Substitutions in a minibinder against a Corynebacterium DUF5318 domain-containing protein

The surface this binder covers is a short helix and a nearby arginine-rich loop on a DUF5318 domain-containing protein from Corynebacterium. The helix offers hydrophobic side chains at one end, small alanines in the middle, and a glutamate and histidines at the other end. The binder has 76 residues in three helices. All structures and binding outcomes here are computer predictions, with nothing measured at the bench.

Target sequence: MAYKHVVSHAWERAQHLRQLRAGQLQREEVCDADFLLRAAAEHHGVAMQQDCPICGGPLTLTRWIYGDNLGRRSGSARSEQEIADLVAEGLEFTVHNVEVCRECRWNHLIRAATACAAC

Starting binder: SRLDLANATDAEIRSELEYKRDEARDGYRRRAEGEEDEEENERNREAFDNFMYFIGEVRAKKNPSARAIAEEVQAQ

Computed backbone of the complex, before any changes:
């Protein structure tokens, strides 16, 4: 399995943090992870090496899959192994990496890519 | 029990979404309190997965009002 068309959202993440420090965003505007996202982090997430940029608590990575060819599976949280299994079935689809803090509900899309077969 | 989505009304879809969300929330709350064993953790994961997959089934319908209900319930 490989990833192509990789888009980093690190700049948008840094911009939100700068806006928070400048008082241009309120904490409630970015610490708004809903139940679905927090529960996905609990059941399907993996620990990140980085800590939450807001509260310093543990930060968790979630992976979300999207694609017209996925039917009802589109918009669901999946493990890296489940993504690899879907690619092995011959599917190609978008994966969003979203970081989530369960302590303060910070969340941000950090990467988007297309999951595909390796050469 | 499985709802017949082909014939379900918006009210029936909302009720099923809320039921599955509430089951998932109960499991999430208990897990966050650290009072669960392996069997309970598996049941709680299944409750969450049932909610998440049912949202996917509702979204797969081409009925815009059902999709709007799924978004609303998911956000609560």
């Amino acid at each position: 399995m490989a990833y192509k068309h990789v888009v980093s959202h690190a700049w948008e993440r840094a911009q939100h943090l700068r806006q928070l420090r400048a008082g241009q965003l309120q904490r409630e505007e970015v610490c708004d992870a809903d139940f679905l996202l927090r529960a996905a982090a609990e059941h399907h997430g993996v620990a990140m090496q980085q800590d939450c940029p807001i509260c310093g608590g543990p930060l968790t990575l979630t992976r979300w899959i999207y694609g017209d060819n996925l039917g009802r599976r589109s918009g669901s949280a999946r493990s890296e192994q489940e993504i690899a299994d879907l690619v092995a079935e011959g599917l190609e689809f978008t994966v969003h990496n979203v970081e989530v803090c369960r302590e303060c509900r910070w969340n941000h899309l950090i990467r988007a890519a297309t999951a595909c077969a390796a050469c | 029990s499985r709802l017949d989505l082909a014939n379900a009304t918006d009210a029936e879809i909302r009720s099923e979404l809320e039921y599955k969300r509430d089951e998932a929330r109960d499991g999430y709350r208990r897990r966050a309190e650290g009072e669960e064993d392996e069997e309970e953790n598996e049941r709680n994961r299944e409750a969450f997965d049932n909610f998440m997959y049912f949202i996917g089934e509702v979204r797969a319908k081409k009925n815009p009002s059902a999709r709007a209900i799924a978004e609303e319930v998911q956000a609560q």

Each step is made on the current lead, the best design so far, beginning with the starting binder.

1. A24I changes a residue in the binder's first helix that rests against the target's Phe35. Predicted binding is greatly weakened relative to the starting design, and the substitution is dropped. The variant has no reliably modelled binding position, so its contacts cannot be read. A branched isoleucine may simply need more room than Phe35 leaves.

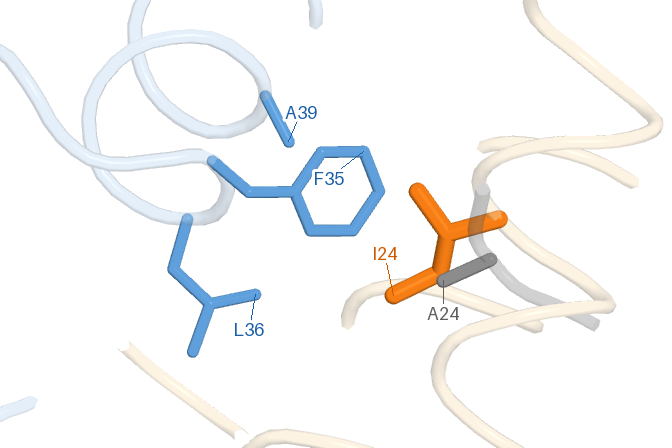
A24I near the target's Phe35, Leu36 and Ala39, with the old side chain gray, the new one orange and target residues blue. The close-ups each come from a single predicted structure, whose polar contacts are dashed; the description keeps to bonds found in a majority of the models.

2. R45E+F48Y+G56L alters the binder's second helix, where Arg45 lies against the target's His43, Phe48 sits among its Leu36, Ala39, Ala40, His43 and His44, and Gly56 grazes its Arg72. The predicted consequence is much worse binding, so the lead stands. No dependable arrangement of the complex emerges. A charge reversal, an added hydroxyl and extra bulk arrive together, and this step cannot separate them.

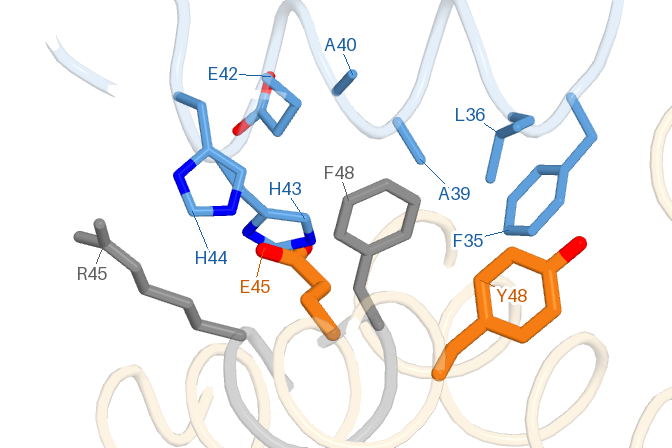
F48Y and R45E overlaid on the earlier design's pose, with the target's Phe35, Leu36, Ala39, Ala40, Glu42, His43 and His44.

3. R31K+D49E+Q74H touches each binder helix. Arg31 forms a salt bridge with the target's Glu42, Asp49 hydrogen-bonds to its His44, and Gln74 meets its Leu36. Against the current lead, this is predicted to be a far poorer binder, and it is set aside. Its placement on the target is again uncertain. Lysine and glutamate preserve charge but change reach and geometry, which could matter, though no single substitution can be blamed.

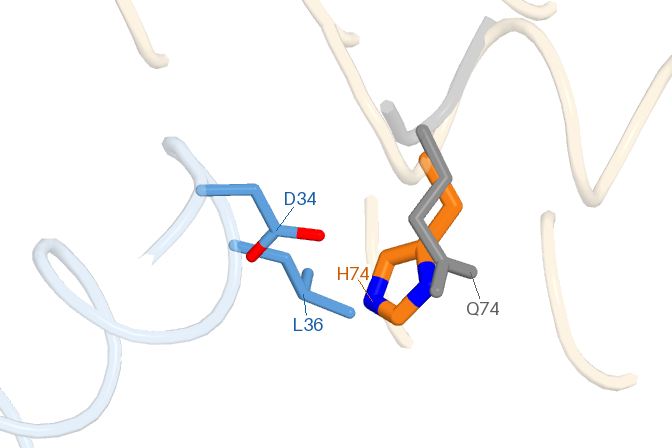
Q74H overlaid on the earlier design's pose, beside the target's Asp34 and Leu36.

4. A60N replaces an alanine in the binder's second helix that has no consistent contact with the target. With this substitution, predicted affinity climbs, and the variant becomes the current lead. Asn60 reaches Gly71 and Arg72 in the target's loop. A somewhat longer, polar side chain plausibly suits this exposed edge, extending the interface without leaving a hydrophobic group in water.

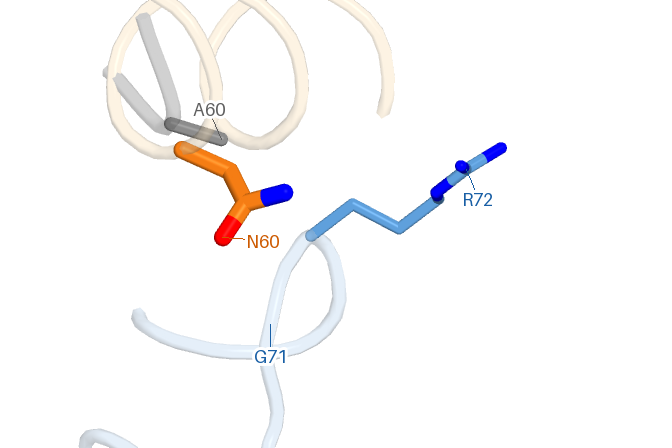
A60N beside the target's Gly71 and Arg72.

5. M52Q changes a methionine in the binder's second helix that leans on the target's Ser76 and Ala77. In silico it looks like an upgrade, and it is carried forward. Gln52 stays against Ser76 and makes a hydrogen bond to the backbone of Ala77. Glutamine has roughly methionine's reach, and its amide can satisfy an exposed loop backbone, which is the likely source of the gain.

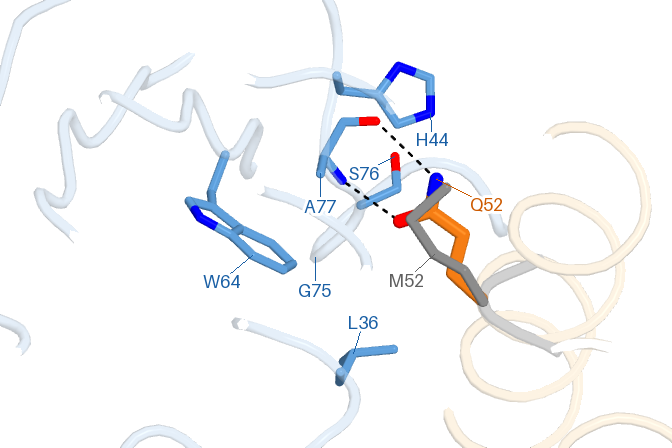
M52Q among the target's Leu36, His44, Trp64, Gly75, Ser76 and Ala77.

6. N44S shortens a residue in the binder's second helix that only brushes the target's His43. Predicted binding is essentially unchanged, and the lead keeps Asn44. Serine makes the same marginal contact, suggesting that neither small polar side chain contributes much here.

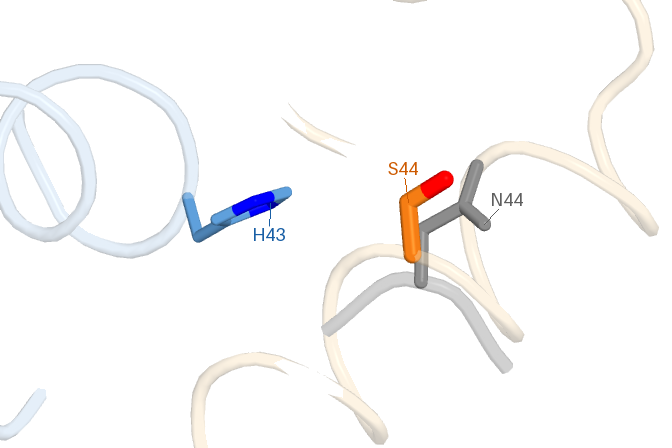
N44S next to the target's His43.

7. Y28W enlarges an aromatic residue in the binder's first helix that lies across the target's Phe35, Arg38, Ala39 and Glu42. In the model, binding worsens sharply, and tyrosine stays. Trp28 touches the same residues, and the binder's Ile55 even gains contact with the target's Leu36, so the contacts do not explain the loss. Perhaps the larger indole fits less well along the helix, or the tyrosine hydroxyl suits its charged neighbours.

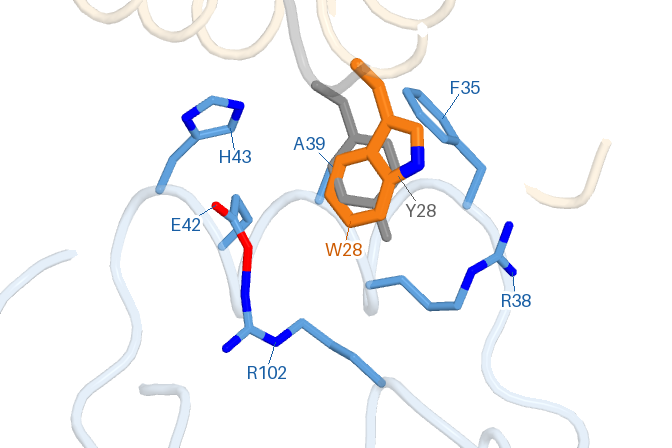
Y28W with the target's Phe35, Arg38, Ala39, Glu42, His43 and Arg102.

8. F48Y, now on its own, adds a hydroxyl to the binder ring nestled among the target's Leu36, Ala39, Ala40, His43 and His44. It is predicted to leave a poorer binder than the current lead and is not kept. Tyr48 retains those neighbours and hydrogen-bonds to the backbone of Leu36. That bond probably fails to repay the cost of taking a hydroxyl out of water and into a snug, largely nonpolar site.

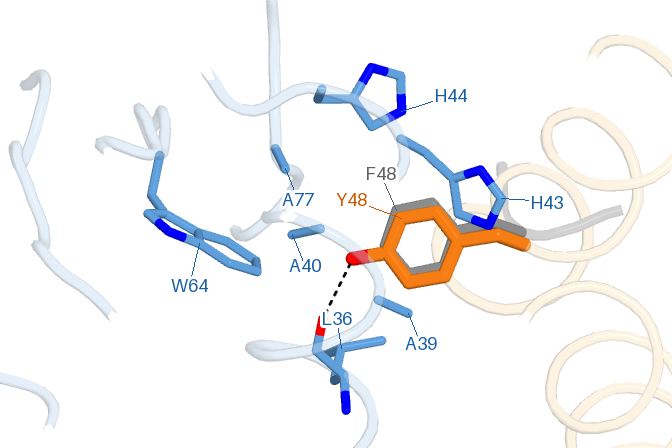
F48Y among the target's Leu36, Ala39, Ala40, His43, His44, Trp64 and Ala77.

9. R25N replaces an arginine in the binder's first helix that runs alongside the target's Phe35. Predicted affinity falls steeply, and the lead is unaltered. Asn25 still touches Phe35, so contact alone does not account for the drop. Asparagine offers less aliphatic chain to lay against a ring and is less favourable in a helix, and either could contribute.

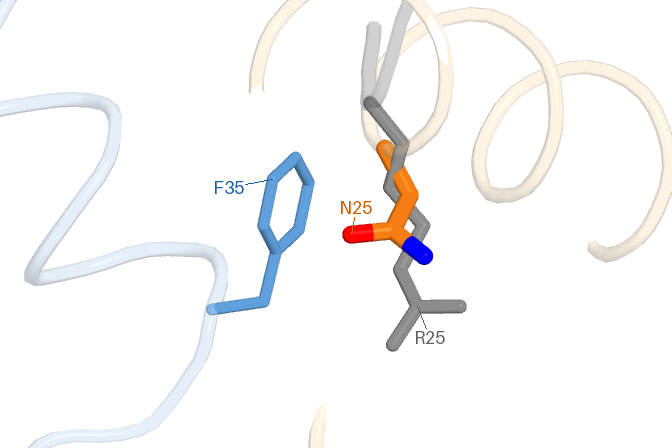
R25N beside the target's Phe35.

10. R31W+R45K+Y53L changes the binder's Arg31, which meets the target's His43 and forms a salt bridge with its Glu42; Arg45, which meets its His43 and His44; and Tyr53, which meets its Arg78. Computationally this looks like a large downgrade, and the set is discarded. Trp31 touches Glu42 without a salt bridge, Lys45 retains only His43, and Leu53 contacts the target's Arg73 instead. The binder's Tyr28 also loses the target's Arg38. The missing charge pair is a reasonable suspect, but it is not tested alone.

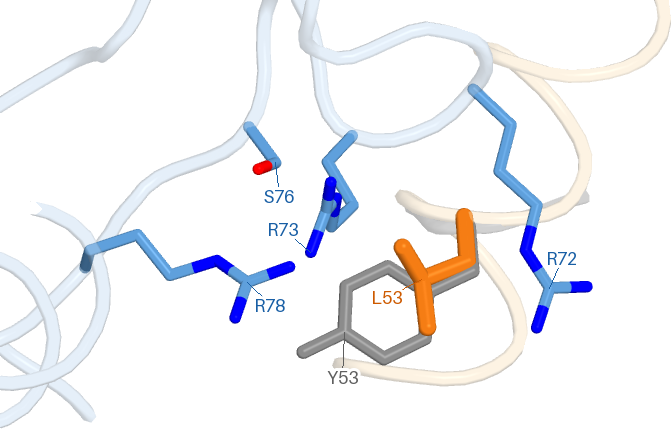
Y53L with the target's Arg72, Arg73, Ser76 and Arg78.

11. R45K isolates one of those substitutions, at the binder arginine spanning the target's His43 and His44. Predicted binding is weakened relative to the current lead, so Arg45 remains. Lysine keeps His43 but loses His44. Since the charge is the same, arginine's length and flat guanidinium group probably matter. The decline is milder than in step 10, suggesting that something else contributed there too.

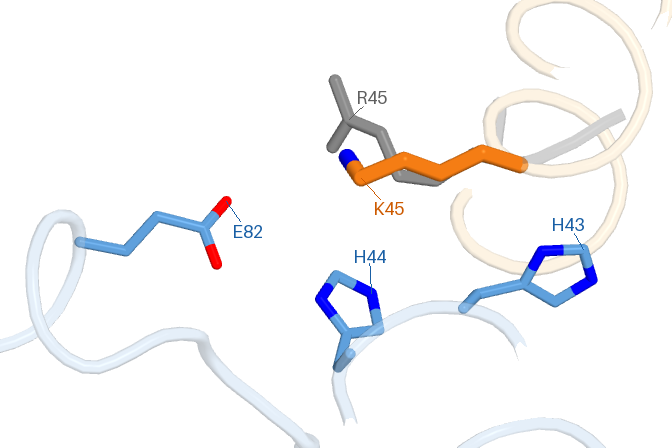
R45K near the target's His43, His44 and Glu82.

12. R25Q+A32K+Y53L changes the binder's Arg25, against the target's Phe35; Ala32, at the fringe of its Glu42; and Tyr53, against its Arg78. Binding improves in the prediction, and all three substitutions enter the current lead. Gln25 keeps Phe35, Lys32 only skims Glu42, and Leu53 shifts to the target's Arg73. None can be credited individually. Still, position 25 can evidently do without a positive charge in this company, and glutamine may preserve the length and helical preference that asparagine lacked.

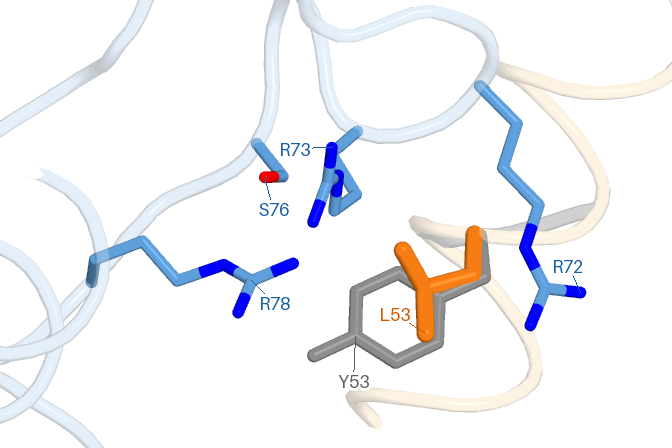
Y53L beside the target's Arg72, Arg73, Ser76 and Arg78.

13. E57D shortens an acid in the binder's second helix that forms a salt bridge with the target's Arg72. It is predicted to bind about as well as the current lead, which keeps Glu57. Asp57 maintains the bridge, probably because the flexible arginine can adjust. Elsewhere, the binder's Arg31 loses its bridge to the target's Glu42 but gains His43, while the binder's Lys32 and Leu53 settle against the target's Glu42 and Arg72, respectively.

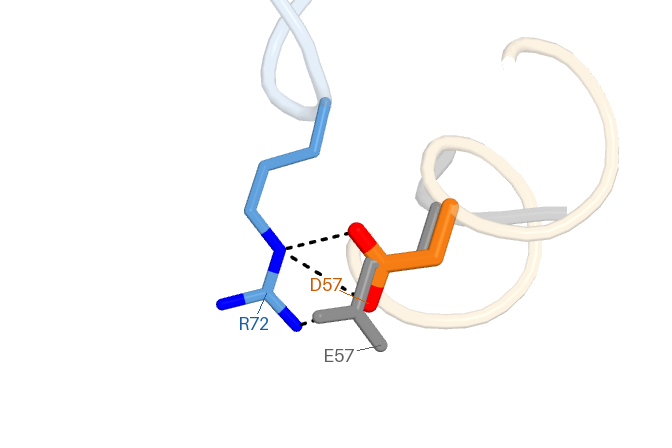
E57D with the target's Arg72.

14. N44S returns on the newer lead, where the binder's Asn44 still just grazes the target's His43. Predicted affinity is preserved, and the substitution is again left out. Ser44 remains peripheral, and a new hydrogen bond from the binder's Arg31 to His43 brings no evident benefit.

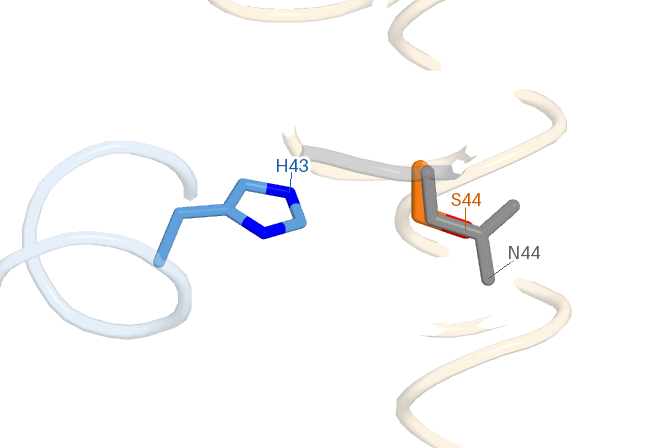
N44S beside the target's His43.

15. R45P replaces the binder arginine that lies along the target's His43 and His44 and now hydrogen-bonds to the His43 backbone. In silico this is a severe downgrade, and it goes no further. Pro45 has no lasting target contact, and the binder's Tyr28 loses the target's Phe35, Arg38 and Ala39. The binder's Arg21 and Phe48 gain contact with the target's Phe35 and Ala77, respectively, but its Glu71 comes near the like-charged target Asp34. Proline probably both removes a useful side chain and distorts the second helix, shifting the interface.

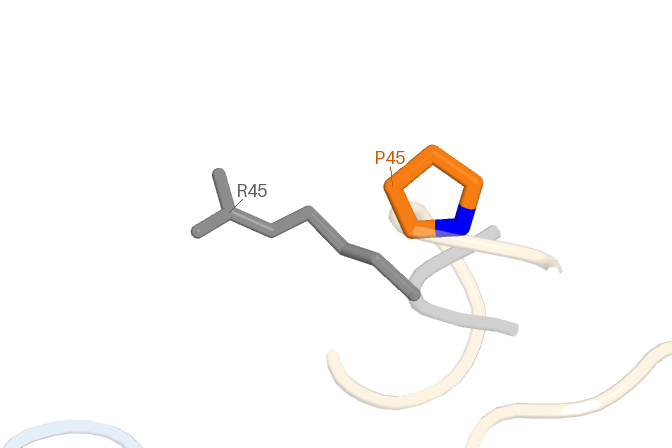
R45P with the old binder overlaid on the new pose, where no target residue is close enough to be drawn.

16. Q74R changes a residue in the binder's third helix that lightly touches the target's Asp34 and Leu36. Predicted binding is about level with the current lead, so Gln74 stays. Arg74 forms a salt bridge with Asp34, but an exposed ion pair competes with water and may yield little net gain.

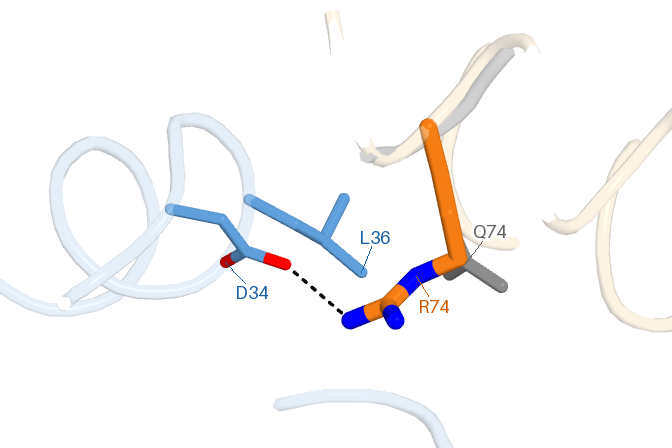
Q74R near the target's Asp34 and Leu36.

17. R21M replaces an arginine in the binder's first helix that scarcely reaches the target's Phe35. In the model binding holds, and the substitution is not adopted. Met21 makes fuller contact with Phe35. Meanwhile the binder's Arg31 loses its salt bridge to the target's Glu42 and picks up His43, and the binder's Lys32 closes on Glu42. These shifts may offset one another, or may each matter little.

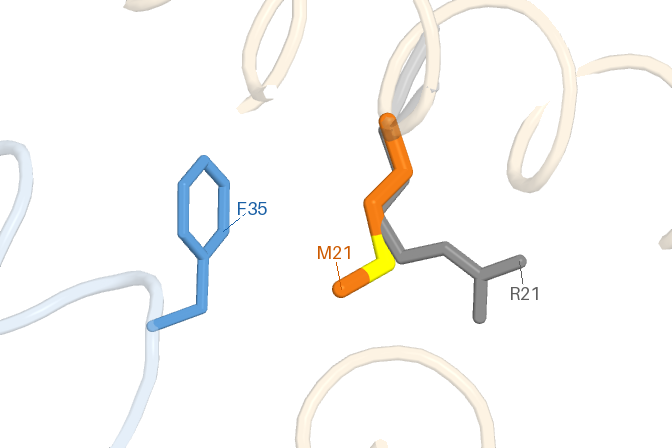
R21M beside the target's Phe35.

18. D49Q changes the aspartate in the binder's second helix that hydrogen-bonds to the target's His44. Against the current lead it is predicted to be a poorer binder, and Asp49 is retained. Gln49 loses that bond and only brushes the target's Arg78 and Glu82. New contacts from the binder's Arg31, Lys32 and Phe48 to the target's His43, Glu42 and Ala77, respectively, do not compensate. A short carboxylate seems better placed to engage His44 than a longer, neutral amide.

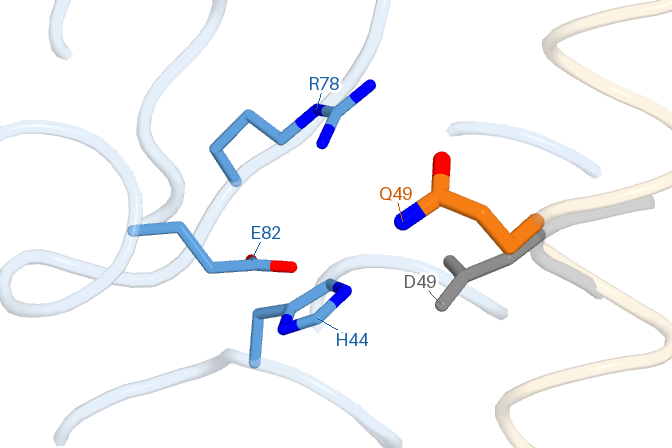
D49Q with the target's His44, Arg78 and Glu82.

The best design overall is the lead from step 12, carrying R25Q+A32K+M52Q+Y53L+A60N. It is predicted to bind far better than the starting design, and its interface is modelled with confidence, although Lys32 and Asn60 are not among its consistent contacts.

Final binder: SRLDLANATDAEIRSELEYKRDEAQDGYRRRKEGEEDEEENERNREAFDNFQLFIGEVRNKKNPSARAIAEEVQAQ

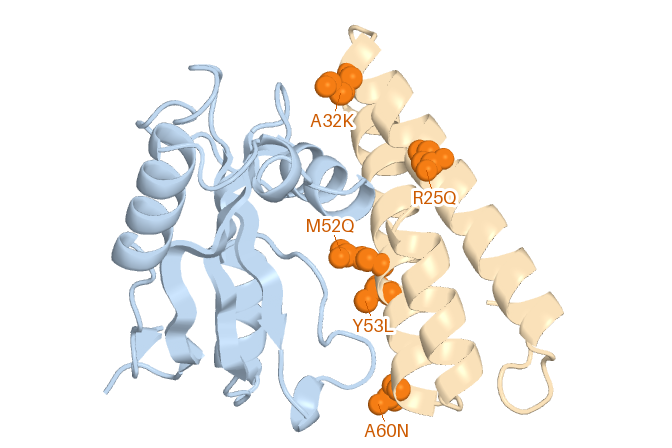
The whole final complex, with the target pale blue, the binder pale orange and the side chains that differ from the start as orange spheres.

The predictions favor a close fit over the target's Phe35, Leu36, Ala39 and Ala40. On the binder, that means a small alanine at 24, tyrosine at 28 and a plain phenyl ring at 48, supported by Phe51 and Ile55, which were never varied. Position 25 appears to suit a long side chain such as arginine or glutamine. At the target's His43 and His44, the preferred binder partners are Arg45 and Asp49. The binder's Arg31 pairs with the target's Glu42, although that bridge can lapse with little predicted cost.

Along the target's loop, the predictions favor binder amides: glutamine at 52 for the Ala77 backbone and asparagine at 60 near Gly71 and Arg72. Either acid at 57 can pair with Arg72, and leucine at 53 is accommodated beside Arg73. Binder positions 21, 44 and 74 tolerate the single substitutions tried. The changes to avoid, by these predictions, are extra bulk at 24 or 28, asparagine at 25, a hydroxyl on the ring at 48, lysine or proline at 45, and glutamine at 49.